# Shaping a nanobody against a MoaD/ThiS family protein

A phenylalanine on a β-strand marks this binding site, with valines and histidines around it. It belongs to the target, a bacterial MoaD/ThiS family protein.

Target sequence: MIRIIGHGILSRFACELEIDRPILLGELVERIGMSPDLVKDVVFVKGHFVIDGSTVIKDGDEIHLFLVMCGG

Starting nanobody (VHH): EVQLVESGGGLVQAGGSLRLSCAASGFISNILEDTWYRQAPGKEREWVAAIDSGGNTDYADSVKGRFTISRDNSKNTVYLQMNSLKPEDTAVYYCNVWVMYHDLRVTPYWGQGTQVTVSS

Predicted structure:
């Protein structure tokens, strides 16, 4: 079970996902339906560090989503 | 390290107003989100309001229209303006801040809380 915690307006992406094998963050992002344009403005965090699309996500991982925008 | 100090709590009659402050000090980098929580005796901690790095705000239904969250980036301080206070708002109010550092570490910090008591 992967846990997604969306902060602020990203709370609409909050969910728990079953996986049978490790997957990349980029694949996870597609599964939760986040548009490529939105992804550019989102900081993804695992284990107190920012991660990217090539980061491997494993069963039990908790992913935090933060919106970070310049100029609104 | 970051230290958070809440202030502005106190005793107020129903219908009154209070303004809470959460001042951040220490080694502060990029603030991703500021959030206010509250906890009444015998109850679970409740999310109240949040403001993100872009200034977008969100509120719990129970406080919407009465509470306003704002941020002064020059002072690293977040405010919660509480109007039309009700006895049900009585709680310890906590500030939570998520900070991102230049080496991409992300850390949540919590204040010690400030008591708000609303008498009927």
């Amino acid at each position: 079970m992967i846990r997604i915690i969306g902060h602020g307006i990203l709370s609409r992406f909050a969910c728990e996902l079953e996986i049978d094998r490790p997957i990349l963050l980029g694949e996870l992002v597609e599964r939760i339906g986040m548009s490529p344009d939105l992804v550019k403005d989102v900081v993804f965090v695992k284990g107190h560090f920012v991660i990217d699309g090539s980061t491997v996500i494993k069963d039990g991982d908790e992913i935090h989503l933060f919106l970070v925008m310049c100029g609104g | 390290e970051v230290q958070l100090v809440e202030s502005g709590g106190g005793l107020v009659q129903a219908g009154g107003s209070l303004r809470l402050s959460c001042a951040a000090s220490g080694f502060i980098s990029n603030i991703l989100e500021d959030t206010w929580y509250r906890q009444a005796p015998g109850k679970e901690r409740e999310w109240v309001a949040a403001i993100d790095s872009g200034g977008n705000t969100d509120y719990a239904d129970s406080v919407k229209g009465r509470f306003t969250i704002s941020r002064d980036n020059s002072k690293n301080t977040v405010y919660l303006q509480m109007n039309s206070l009700k006895p049900e708002d009585t709680a310890v109010y906590y500030c939570n801040v998520w900070v991102m550092y230049h080496d991409l570490r992300v850390t949540p910090y919590w204040g010690q809380g400030t008591q708000v008591t609303v008498s009927s």

All structures and outcomes here are computed, so "stronger" and "weaker" describe predicted interface quality, untested by experiment. Numbering runs sequentially along each chain, without an antibody scheme.

The binder starts with L32, E33 and W98 against that phenylalanine, target F66. Its CDR2 loop reaches target L67, and CDR3 runs along target H48, F49 and V50. Each round mutates the best binder so far, called the parent, and is compared with it. Target residues are always marked as such; all others are the binder's.

## CDR2 and the target's C-terminal tail

What does S53A/G54V do in CDR2? S53 hydrogen-bonds to the backbone of target L67, while G54 only grazes target M69. Predicted binding is stronger, and this design becomes the parent. A53 gives up the hydrogen bond, but V54 lies against target L67, V68, M69 and C70. Covering this hydrophobic stretch plausibly outweighs the lost bond, though neither mutation is tested alone.

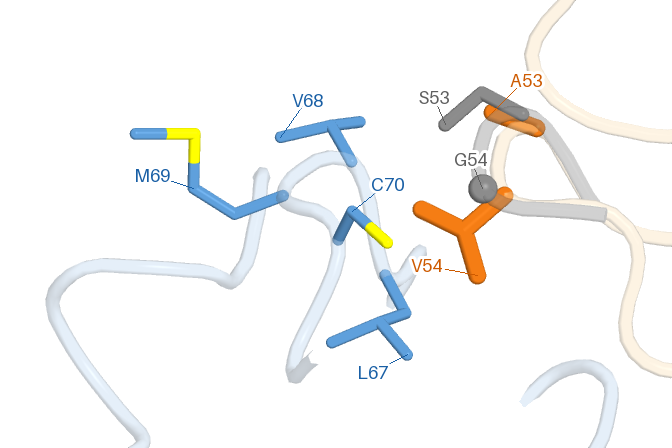
S53A/G54V beside target L67, V68, M69 and C70, with old side chains in gray, new ones in orange and target residues in blue. Throughout, dashed lines are the polar contacts of just the one model drawn; the text counts only contacts that most of the models share.

## CDR3 along target V50

How does the binder respond to D58F/L104G? D58 in CDR2 has no lasting contact, while L104 in CDR3 rests on target V50 and shares a backbone hydrogen bond with it. Predicted binding is about the same, so the parent stays. F58 reaches target G8 and I9, and G104 keeps only the backbone bond. Gains and losses may cancel, since V54 also leaves target L67 and E33 loses a hydrogen bond to the backbone of target G8.

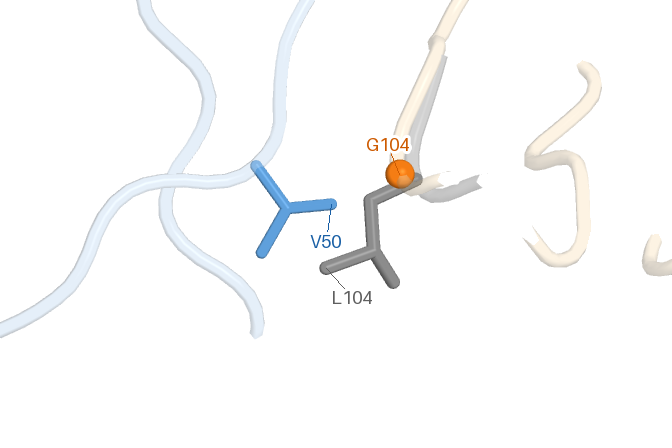
L104G beside target V50.

What follows from D52I/L104K? D52 in CDR2 brushes target L67, and L104 sits on target V50. This pair weakens predicted binding and is dropped. I52 meets target G8 and L67, and K104 preserves both kinds of contact with target V50, but E33 loses its bond to target G8. The branched isoleucine may disturb that corner, or lysine may suit a valine neighbor less well.

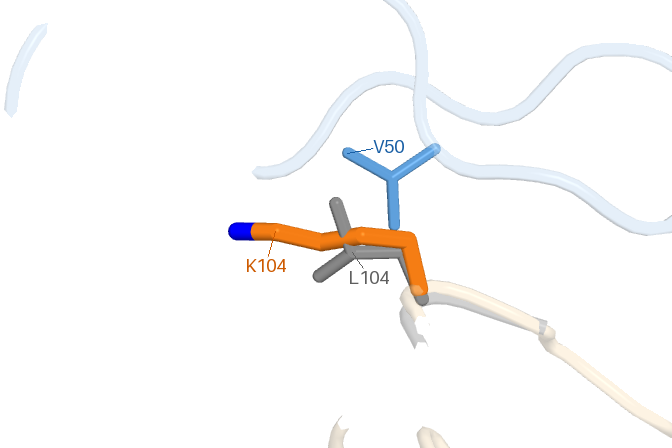
L104K next to target V50.

And what of N30F/L104G? N30 in CDR1 has no settled partner, while L104 still leans on target V50. Predicted binding comes out stronger, and both mutations are carried forward. F30 lies on target V68, and G104 retains the backbone bond, which needs no side chain. The ring may bury more of the hydrophobic tail, although the pairing leaves each mutation's share uncertain.

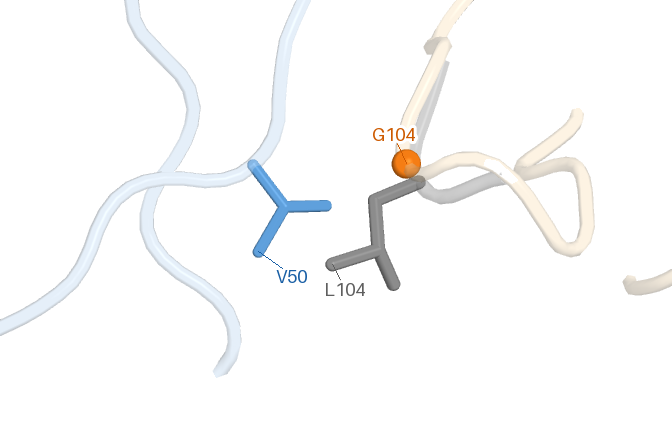
L104G shown with target V50.

## Target F66 and the segment from H7 to I9

What happens when L32R/E33K puts two positive charges in CDR1? Both old residues touch target F66, and E33 also packs against target H7 and hydrogen-bonds to it. Predicted binding is far weaker, and the parent is kept. The variant cannot be placed reliably on the target, so its contacts are unknown. Burying arginine against a phenyl ring may be costly, and lysine cannot accept a hydrogen bond as glutamate does.

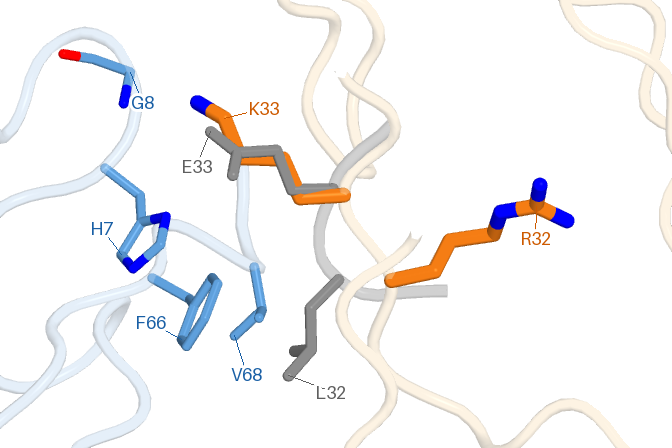
L32R/E33K laid onto the parent's pose, with target H7, G8, F66 and V68.

Does D58F/T107I change the picture? D58 now skims target G8, and T107 in CDR3 makes no consistent contact. The result is stronger predicted binding and a new parent. F58 covers target G8 and I9, and I107 meets target H48, while N56 loses its packing on target I9. Added nonpolar contact is a likely reason. D58F also appears in an earlier neutral pair, so the accompanying mutation or the changed parent may matter.

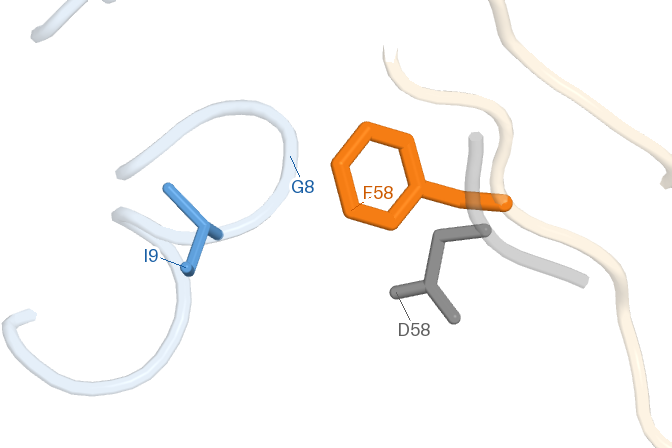
D58F beside target G8 and I9.

Where does L32W/N56G lead? L32 rests on target F66, and N56 in CDR2 lightly touches target L67. It leads to much weaker predicted binding, and neither mutation is kept. No dependable bound arrangement emerges. Tryptophan may be too bulky for the space beside target F66, and glycine could also loosen CDR2.

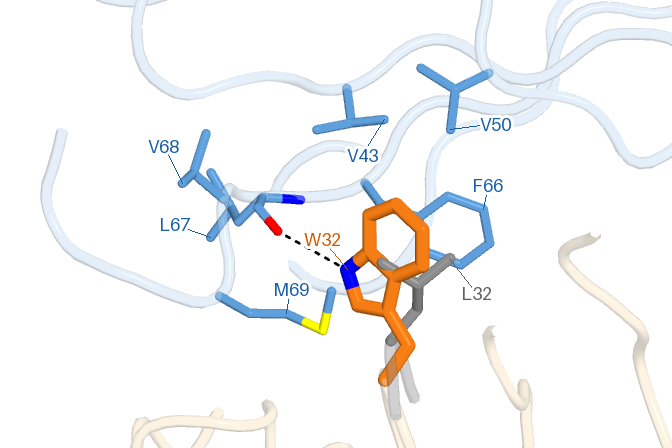
L32W among target V43, V50, F66, L67, V68 and M69.

## The rim of the interface

What is the effect of S29D/H102L? Neither S29 in CDR1 nor H102 in CDR3 is in regular contact with the target. Predicted binding is essentially unchanged, and the parent stands. D29 and L102 find no partners either, which probably explains why their different chemistry matters so little.

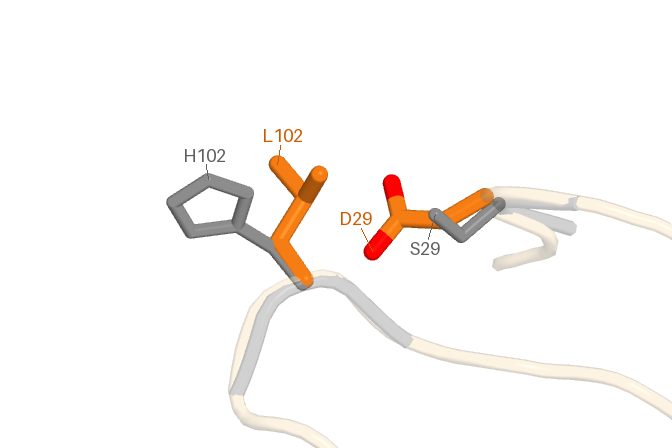
S29D/H102L, with no target residue near enough to be drawn.

How about S29D/N56L? S29 lies off the contact surface, and N56 just reaches target L67. Here predicted binding is stronger, so both mutations join the parent. D29 still has no partner, and L56 touches target L67 only faintly. The contacts do not explain this gain.

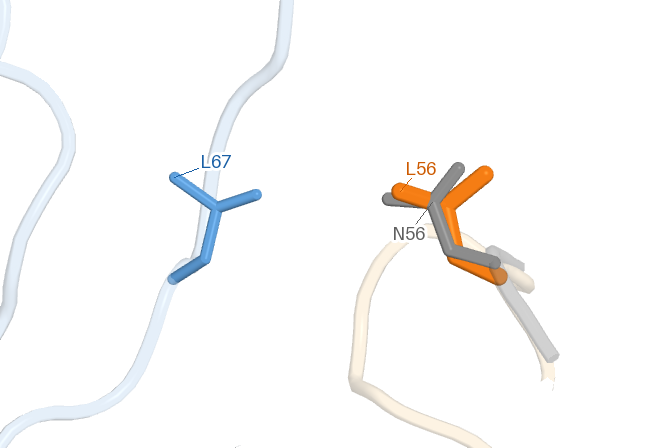
N56L near target L67.

## The target's strand surface

What does W98Y/V106T do to CDR3? W98 spans target H7, H64 and F66, while V106 rests on target V45 and pairs its backbone with that of target H48. Predicted binding becomes far weaker, and the pair is discarded. Y98 reaches only target F66, whereas T106 keeps the valine's contacts. The smaller ring probably leaves the histidines uncovered, and a hydroxyl beside target V45 may add to the cost.

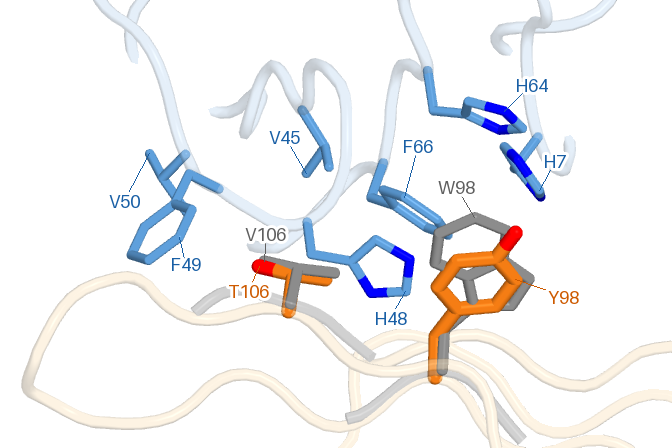
W98Y/V106T with target H7, V45, H48, H64 and F66.

How does L32M/D52Q fare? L32 contacts target F66, and D52 grazes target L67. With predicted binding far weaker, the parent remains. M32 extends across target V43, F66 and V68, and Q52 hydrogen-bonds to the backbone of target H7, but A53 loses the packing it has in the parent against target V68. The longer side chains may gain their contacts by nudging the binder out of its close fit.

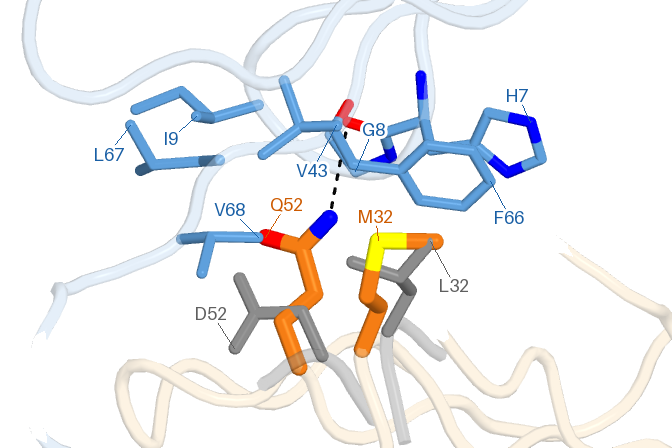
L32M/D52Q with target H7, V43, F66, L67 and V68.

## The flanks at target I9, V50 and V68

What comes of exchanging two rings for leucines in F30L/F58L? F30 lies on target V68, and F58 on target G8 and I9. Predicted binding is weaker, so both rings stay. L58 keeps the same partners, but L30 scarcely reaches target V68, and A53 slips off it too. Poorer coverage of that valine may outweigh the restored E33 bond to target G8 and new L56 packing on target I9.

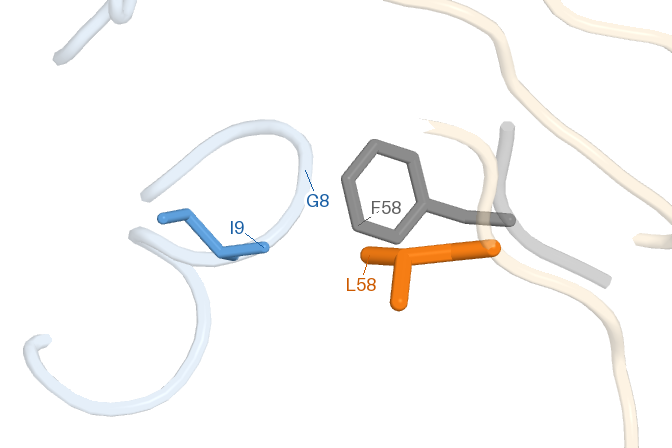
F58L beside target G8 and I9.

What about F58V/G104A? F58 covers target G8 and I9, and G104 holds target V50 through its backbone alone. Predicted binding holds roughly level, and the parent is retained. V58 touches the same residues as the ring, A104 adds packing on target V50, and E33 regains its bond to target G8. Both positions seem tolerant, though opposing effects could be cancelling.

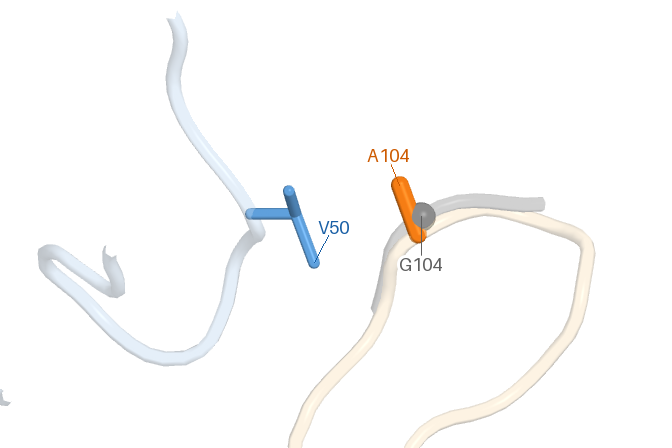
G104A next to target V50.

## Around target F66 and V68

How does CDR2 take D52S/A53I? D52 brushes target L67, and A53 sits against target V68. Much weaker predicted binding rules the pair out. S52 has no stable contact, and although I53 still meets target V68, F30 no longer does. The larger side chain at 53 may crowd the ring away, and losing the aspartate could also alter the loop.

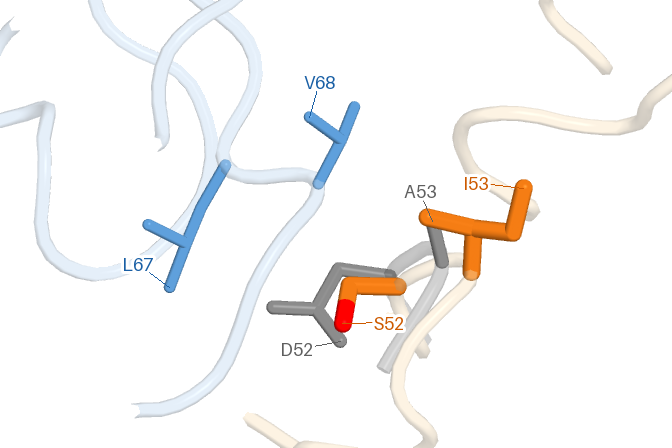
D52S/A53I beside target L67 and V68.

What do the aromatic side chains of L32F/R105W bring? L32 touches target F66, and R105 in CDR3 lies along target F49. Predicted binding is far weaker, leaving the parent in place. F32 contacts target V43, V45, F66 and V68, and W105 contacts target H48 and F49. However, A53 loses target V68 and M100 loses target V43, which suggests that the added bulk displaces neighbors that already fit.

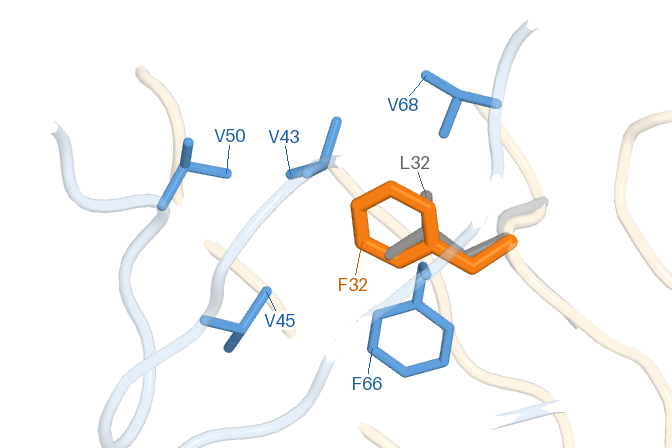
L32F among target V43, V45, V50, F66 and V68.

What happens with the polar pair F30Q/A53R? Both original residues rest on target V68. The variant shows far weaker predicted binding and is set aside. Q30 makes no lasting contact, R53 only skims target V68 and M69, and V54 loses its hold on target V68. A valine side chain offers polar groups no hydrogen bond, so the lost hydrophobic cover probably goes uncompensated.

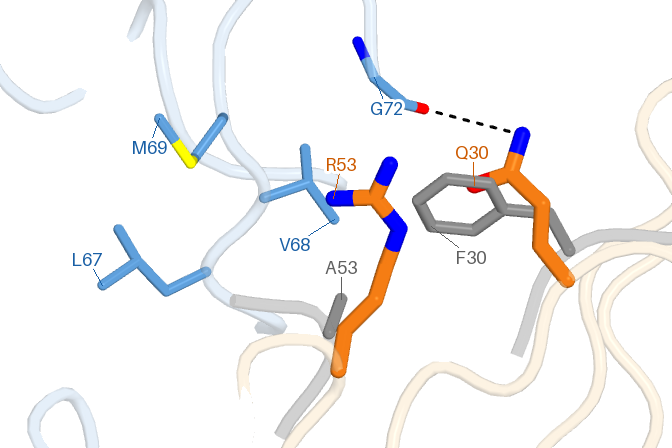
F30Q/A53R with target L67, V68, M69 and G72.

How does A53F/R105S compare? A53 touches target V68, and R105 touches target F49. Predicted binding is weaker, and neither mutation is adopted. F53 and S105 keep those respective partners, but F30 is again separated from target V68. As with isoleucine, bulk at 53 seems to compete with F30, though shortening residue 105 may contribute.

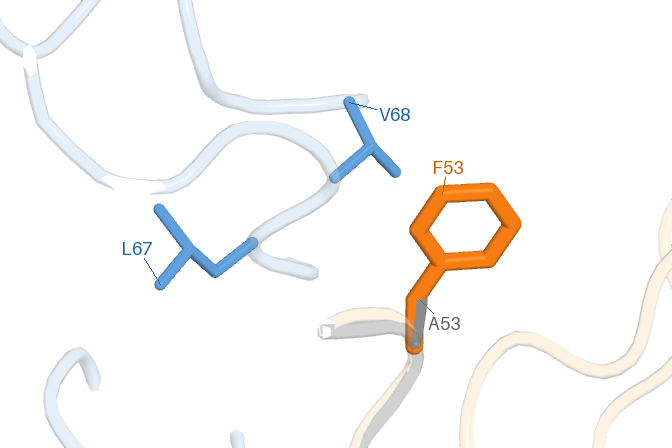
A53F beside target L67 and V68.

## The whole interface

The best design overall is the parent formed in the S29D/N56L round, which carries S29D/N30F/S53A/G54V/N56L/D58F/L104G/T107I. Its predicted binding is far stronger than that of the starting nanobody, and its interface is modelled with confidence.

Final sequence: EVQLVESGGGLVQAGGSLRLSCAASGFIDFILEDTWYRQAPGKEREWVAAIDAVGLTFYADSVKGRFTISRDNSKNTVYLQMNSLKPEDTAVYYCNVWVMYHDGRVIPYWGQGTQVTVSS

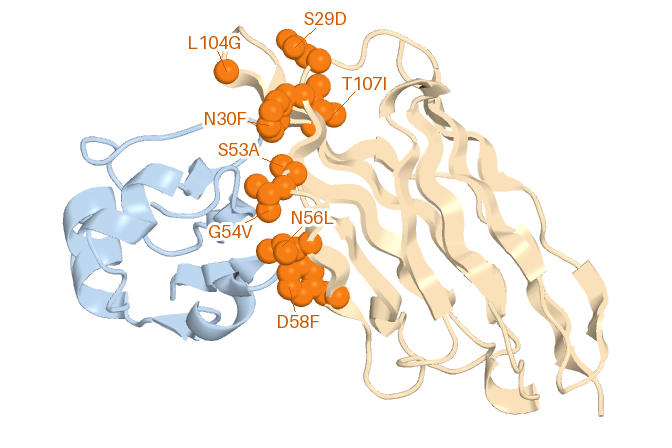
The final complex, with the target in pale blue, the binder in pale orange and side chains that differ from the start as orange spheres.

At the center, the predictions favor the original residues: a leucine at 32 on target F66, a glutamate at 33 hydrogen-bonded to target H7, and a tryptophan at 98 spanning target H7, H64 and F66. Every round that alters one of them gives far weaker predicted binding, although each involves two mutations.

Around that center, they favor well-fitted hydrophobic cover. An aromatic F30, a small A53 and a branched V54 share target V68, with V54 extending to target M69 and C70. A nonpolar side chain at 58 covers target G8 and I9 and apparently need not be aromatic. In CDR3, M100 and V106 cover target V43, V45 and V50 between them, and R105 lies along target F49. The backbones of 104 and 106 hydrogen-bond to target V50 and H48, and a small residue suffices at 104.

The predictions argue against extra bulk or charge at 32 and 53, charge reversal at 33, a smaller ring at 98, and polar side chains facing target V68. Above all, they favor new contacts that leave the packing around target F66 and V68 intact.